# Mutations in a minibinder against a RelE/ParE family toxin

The target is a type II toxin-antitoxin system RelE/ParE family toxin from a Flavobacteriales bacterium.

Target sequence: MTLEVSTSARQRLLGIWKRIRDGSSVERAEKVEERLLLRANELLAEPLKGPPEPHLAELNEGHRFLLLGRYKIIYRIIGEVIHITDFFDTKQHPSRMRG

Starting binder sequence: SKKTKELYEKEKKKILEAVAKEPLEVKILSFSFFIANLRGVKAIMKEQSPEEASEEFNIMNQVIKDLMEEKKKAIKELAAQ

Structure prediction before any mutation:
């Protein structure tokens, strides 16, 4: 199994990082980023750990999520590759979630 | 082995080249992603073969260390702006 982060998800993580830096500190932004990436790495050993994501169920593409605080890590599995499609802030409306 | 070291150095070089002209925030994130990826692969290899550290683990550790230093440089540079 390998783990790949989509361009869209990279942009979301950068946005989260910048927002935390601006509202708190670079040190805090780094800590949250590190925790999100460590959480995502759990999928390498346990790819089915996250439950199905109900807000993306209509796509029928097998989206799942992991929680870390207020954030969801949205992913799906295609063959031997785990695709992270979003780092979603649950304070945002679910329609903004990316698959 | 020499072939294993060359593979990891090639990948490290690709990473450094890919982000060379990116904004500092993008560099920092890219380094974080590659470090996390190497740490994840190490953890899987250790779980599947829990023997003592191999030369491959040592090479991976050195690459992680090098990328962490690059990330620290980028953070310091960002703070100087």
């Amino acid at each position: 199994m390998t783990l790949e982060v989509s361009t869209s998800a990279r942009q979301r993580l950068l946005g989260i990082w910048k927002r935390i830096r601006d509202g708190s500190s670079v040190e805090r932004a780094e800590k949250v980023e590190e925790r999100l990436l460590l959480r995502a790495n759990e999928l390498l050993a346990e790819p089915l750990k996250g439950p199905p994501e109900p807000h993306l169920a209509e796509l029928n593409e097998g989206h799942r999520f992991l929680l870390l605080g207020r954030y969801k890590i949205i992913y799906r599995i295609i063959g031997e590759v785990i695709h992270i499609t979003d780092f979603f802030d649950t304070k945002q409306h679910p329609s903004r979630m990316r698959g | 082995s020499k072939k294993t070291k060359e593979l990891y150095e090639k990948e490290k070089k690709k990473i450094l080249e890919a982000v060379a002209k990116e904004p500092l925030e993008v560099k920092i994130l890219s380094f974080s992603f590659f470090i996390a990826n190497l740490r994840g692969v190490k953890a899987i290899m250790k779980e599947q073969s829990p023997e003592e550290a191999s030369e491959e683990f040592n090479i991976m550790n050195q690459v992680i260390k090098d990328l962490m230093e690059e990330k620290k440089k980028a953070i310091k540079e960002l703070a100087a702006q």

All structures and binding effects here are computed predictions, not measurements.

## Round 1: L29P/F33K

Relative to the starting sequence, L29P/F33K is predicted to make a poorer binder. In the binder's second helix, L29 lies against target L13, L14 and E33, and F33 against target V5 and R10. After mutation the binder shifts: P29 meets target R10 and L14, K33 keeps only V5, and binder E25 and I28 lose their links to target R21 and W17, respectively. Proline may distort the helix and lysine may suit a nonpolar patch poorly, but their effects cannot be separated.

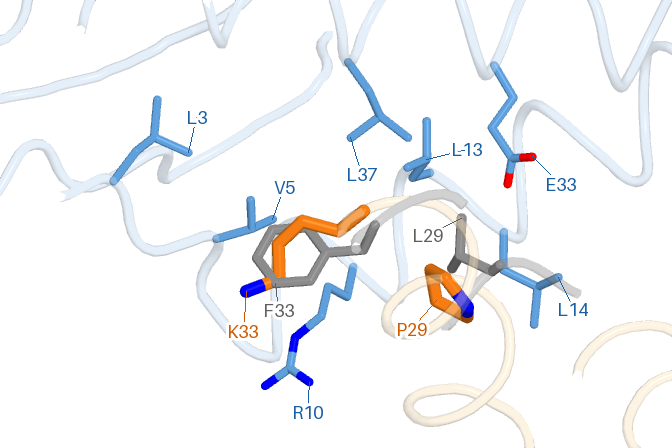
L29P/F33K near target V5, R10, L13 and L14, with old side chains gray, new ones orange and target residues blue. Only one of the repeated predictions is pictured each time, with dashes for its possible hydrogen bonds; the description keeps to bonds found in a majority of the models.

## Round 2: E25R/R39W

With E25R/R39W, predicted affinity falls sharply. In the parent sequence, binder E25 rests against target W17 and K18 and forms a salt bridge with R21, while binder R39 pairs with target E34. The variant cannot be placed reliably on the target. Both mutations remove a complementary charge, so either could be responsible.

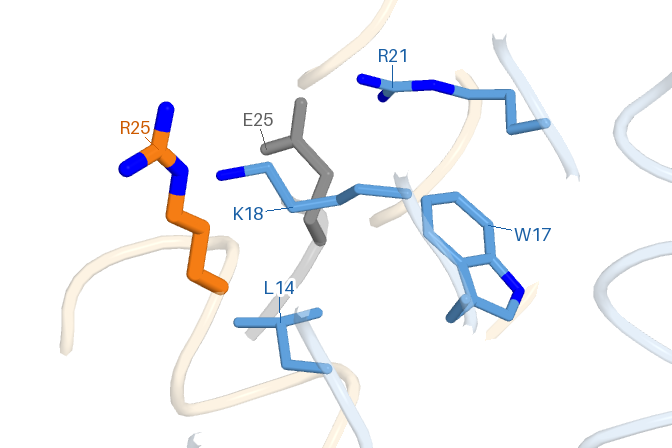
E25R beside target W17, K18 and R21.

## Round 3: R39K

In this binder, R39K greatly reduces modelled binding. Lysine at this second-helix position forms a salt bridge with target E34 just as arginine does, so the contacts do not explain the loss.

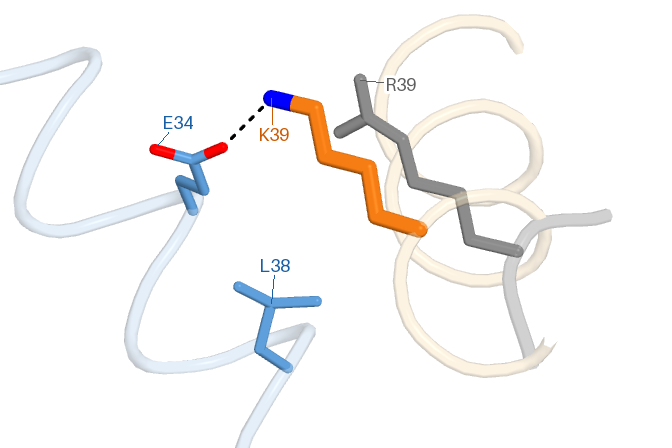
R39K beside target E34 and L38.

## Round 4: G40S

The G40S variant is expected to engage the target much less strongly than the parent sequence. Binder G40, in the second helix, only grazes target N41 and L44. Serine presses against N41, and binder I44 loses contact with target L44. There may be too little room here for even a small side chain.

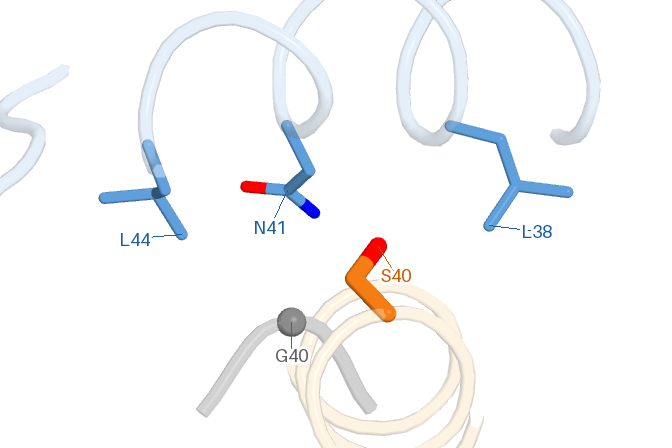
G40S near target L38, N41 and L44.

## Round 5: E25R/I28V

E25R/I28V seems to hurt predicted binding badly. Binder E25 and I28 both touch target W17 in the parent sequence, and the variant has no trustworthy bound model. Arginine would face the positive target residues K18 and R21, while valine offers W17 less surface. The resemblance to round 2 points toward charge repulsion, although E25R is never tested alone.

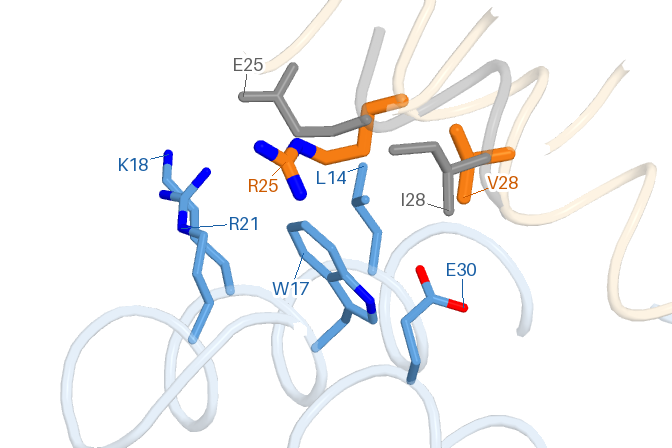
E25R/I28V near target W17, K18, R21 and E30.

## Round 6: I28T

Compared with the parent sequence, I28T makes a far poorer binder in the prediction. Threonine fails to maintain isoleucine's contact with target W17, and binder E25 switches its salt bridge from target R21 to K18. The tryptophan ring probably needs a larger, less polar partner. The starting sequence remains the parent sequence.

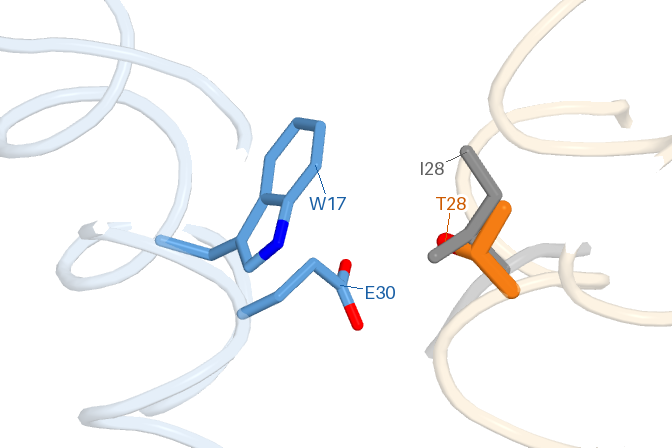
I28T beside target W17 and E30.

## Round 7: A79K

With A79K, affinity is predicted to increase greatly. A79, near the end of the binder's third helix, has no lasting contact with the target, whereas lysine reaches target E27 and forms a salt bridge. The gain plausibly comes from putting a long, positive side chain at an unused position beside an acidic surface. This variant becomes the parent sequence.

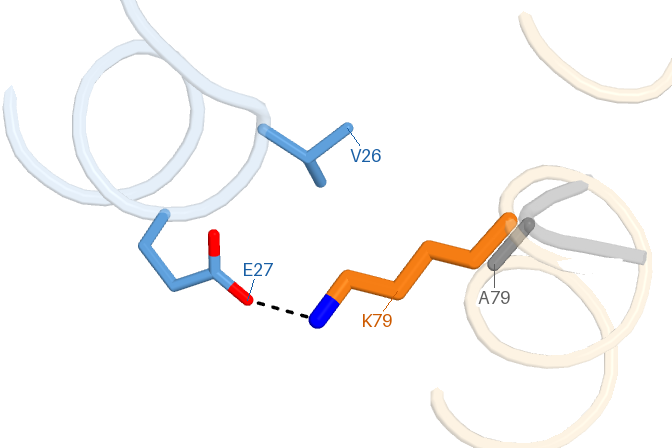
A79K beside target V26 and E27.

## Round 8: K72R/I75M

In this binder, K72R/I75M strongly reduces computed binding. Both positions lie in the third helix, and neither lysine nor arginine at 72 holds on to the target. Binder I75 covers target V26 and E30, while methionine keeps only E30. Losing the nonpolar contact with V26 is a likely cause, though K72R may contribute.

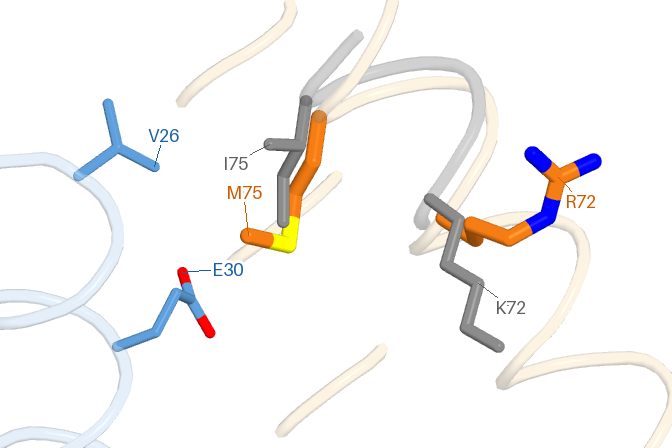
K72R/I75M near target V26 and E30.

## Round 9: I28E

The I28E variant is predicted to engage the target far more weakly than the parent sequence. It replaces the isoleucine lying against target W17 with a charged group, and no dependable bound arrangement emerges. Together with I28T, this suggests that binder position 28 needs a hydrophobic side chain.

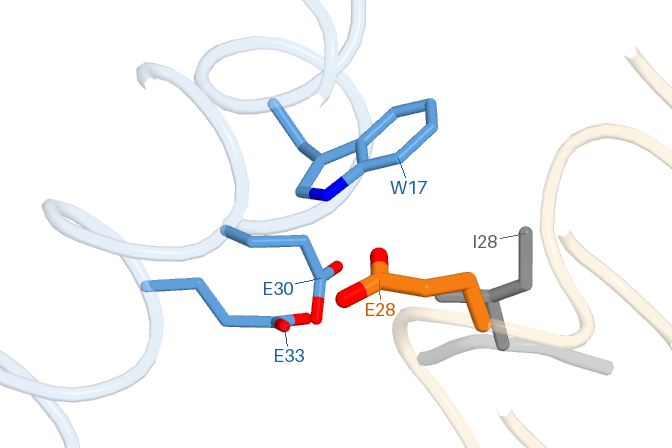
I28E, with the variant overlaid on the earlier design's pose, near target W17, E30 and E33.

## Round 10: V26A/L29Q

V26A/L29Q seems neutral for predicted binding. Alanine gives up binder V26's faint contact with target L14. Glutamine trades leucine's packing against target L13, L14 and E33 for a hydrogen bond to the backbone of target R10. Binder E25 leaves target W17 but pairs with K18, and binder R39 regains its bridge to target E34, which the current parent sequence lacks. These changes may cancel out, and the pair is not kept.

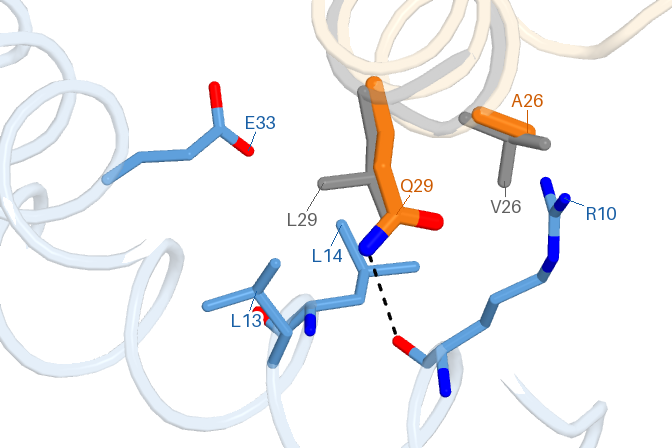
V26A/L29Q near target R10, L13, L14 and E33.

## Round 11: E47G

Relative to the parent sequence, E47G is expected to make an equivalent binder. E47, in the binder's second helix, only brushes target A45, and glycine makes no stable contact, so the position appears peripheral. The bridge from binder R39 to target E34 returns here too, without a net benefit. The mutation is not carried forward.

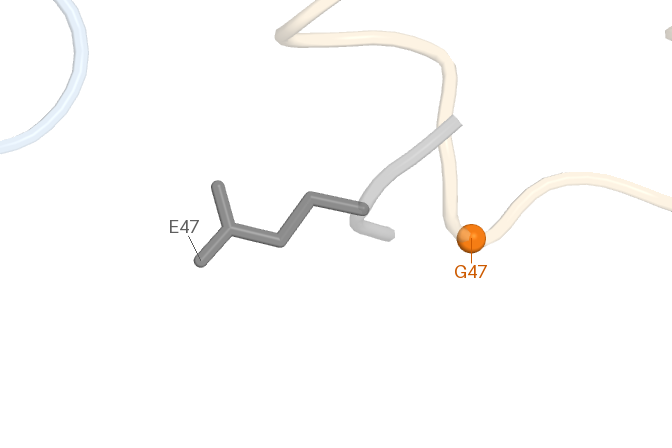
E47G, with the old binder overlaid on the new pose and no target residue close enough to draw.

## Round 12: S32N/F33I

With S32N/F33I, predicted affinity increases. Binder S32 hydrogen-bonds to target E33, and the longer asparagine reaches both E30 and E33, its amide suiting these acidic partners. Isoleucine retains phenylalanine's contacts with target V5, R10 and L37 but loses L13. Binder L29 exchanges target E33 for R10, binder K71 settles against target E30, and binder R39 again pairs with target E34. The added hydrogen bonding may help, but neither mutation is tested alone. Both join A79K in the parent sequence.

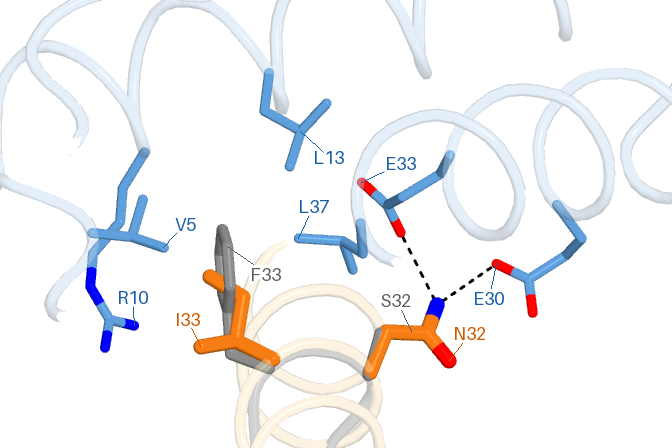
S32N/F33I among target V5, R10, L13, E30, E33 and L37.

## Round 13: M68E

In this binder, M68E leaves modelled binding about the same. Neither methionine nor glutamate at this third-helix position makes persistent contact with the target, which probably explains why the new charge is tolerated. The parent sequence keeps M68.

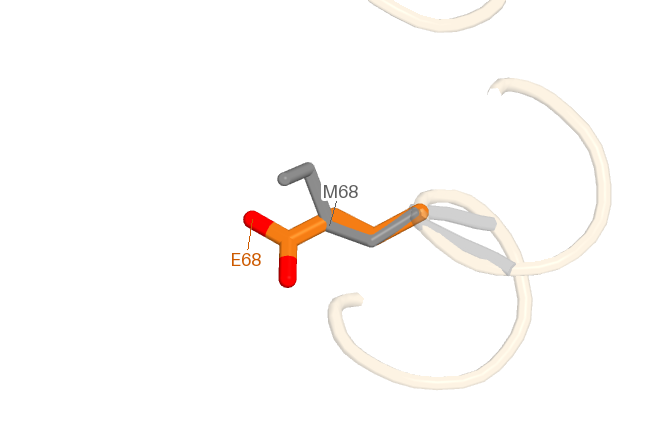
M68E, with no target residue near enough to be shown.

## Round 14: L78I

The L78I variant is predicted to engage the target about as strongly as the parent sequence. Near the end of the third helix, isoleucine sits against target W17 as leucine does. Binder I44 loses its packing with target A45, and binder K79 with target V26, at little apparent cost. Either aliphatic side chain seems to serve, and L78 stays.

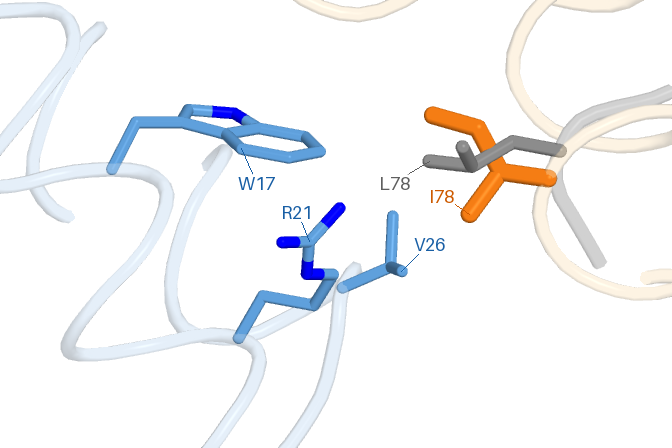
L78I beside target W17, R21 and V26.

## Round 15: L78F

L78F seems to hurt computed binding. Phenylalanine loses leucine's contact with target W17, which binder L24 now touches. Binder E25 moves its salt bridge from target R21 to K18, binder A36 loses its backbone hydrogen bond to target N41, and binder I75 leaves target E30. The rigid ring may fit poorly enough to unsettle the wider interface. The mutation is dropped.

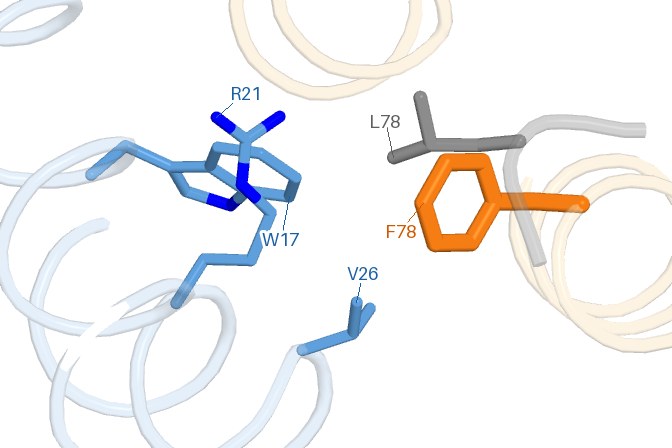
L78F beside target W17, R21 and V26.

## Round 16: E25M/I33Q

Against the parent sequence, E25M/I33Q is predicted to make a much poorer binder. Its placement is too uncertain to assign new contacts. Methionine cannot reproduce binder E25's salt bridge with target R21, and glutamine puts a polar group where binder I33 meets target V5, R10 and L37. Either change could account for the loss.

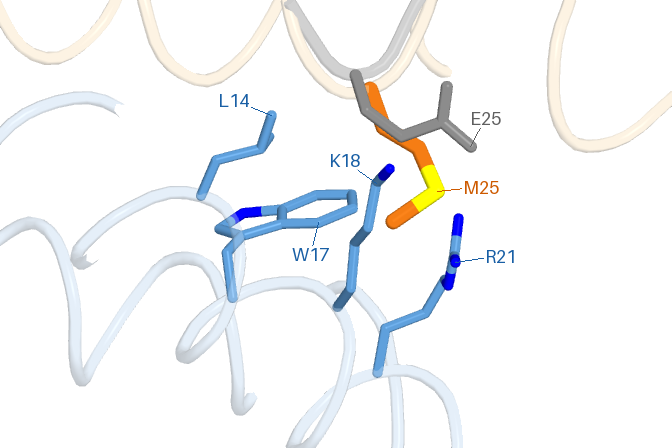
E25M, with the variant overlaid on the earlier design's pose, near target W17, K18 and R21.

## Round 17: I33W/N37V

With I33W/N37V, affinity is expected to drop steeply. In the parent sequence, binder I33 fits against target V5, R10 and L37, while binder N37 only skims target L3. The variant yields no convincing complex. Tryptophan may be too bulky for a site that accepts isoleucine or phenylalanine, and valine may weaken the helix. Neither mutation is kept.

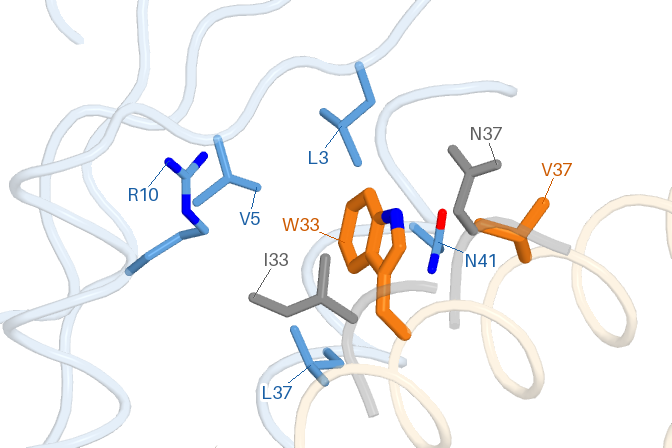
I33W/N37V near target L3, V5, R10, L37 and N41.

## Final design: S32N/F33I/A79K

The best design carries S32N/F33I/A79K. It is predicted to bind far better than the starting sequence, and its interface is modelled with confidence.

Final binder sequence: SKKTKELYEKEKKKILEAVAKEPLEVKILSFNIFIANLRGVKAIMKEQSPEEASEEFNIMNQVIKDLMEEKKKAIKELKAQ

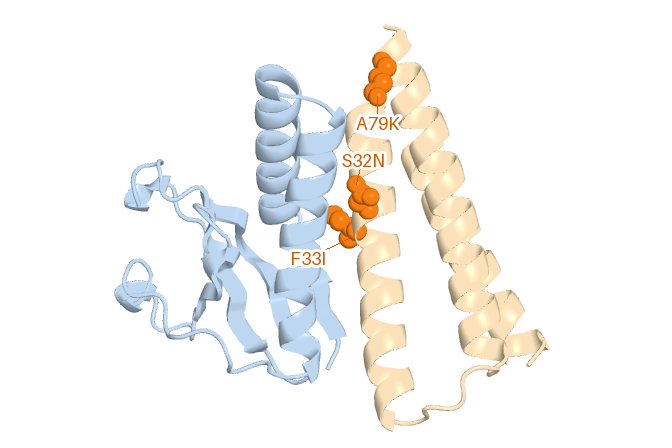
The whole final complex, with the target pale blue, the binder pale orange and side chains that differ from the start as orange spheres.

## What the target wants from a binder

The predictions favor aliphatic side chains on the binder's second and third helices against the target's nonpolar patches. Binder I28 and a leucine or isoleucine at 78 meet target W17, binder I33 covers target V5 and L37, and binder I75 covers target V26. Small residues, binder A36 and G40, suit the close approach to target N41, beside binder I44 on target L44 and A45. Binder L29 lies on target R10 and L13, though glutamine is tolerated there alongside V26A.

They also favor complementary polar groups. Binder E25 supplies a negative charge to target R21, while the acidic target residues E27, E30, E33 and E34 are met by binder K79, K71, N32 and R39. Of the mutations kept, only A79K has a predicted benefit shown in isolation.

The predictions disfavor polar residues at binder position 28, lysine at 39, serine at 40 and phenylalanine at 78. Paired mutations also argue, less directly, against removing the negative charge at 25, and against proline at 29, methionine at 75, or a charged, polar or very large side chain at 33.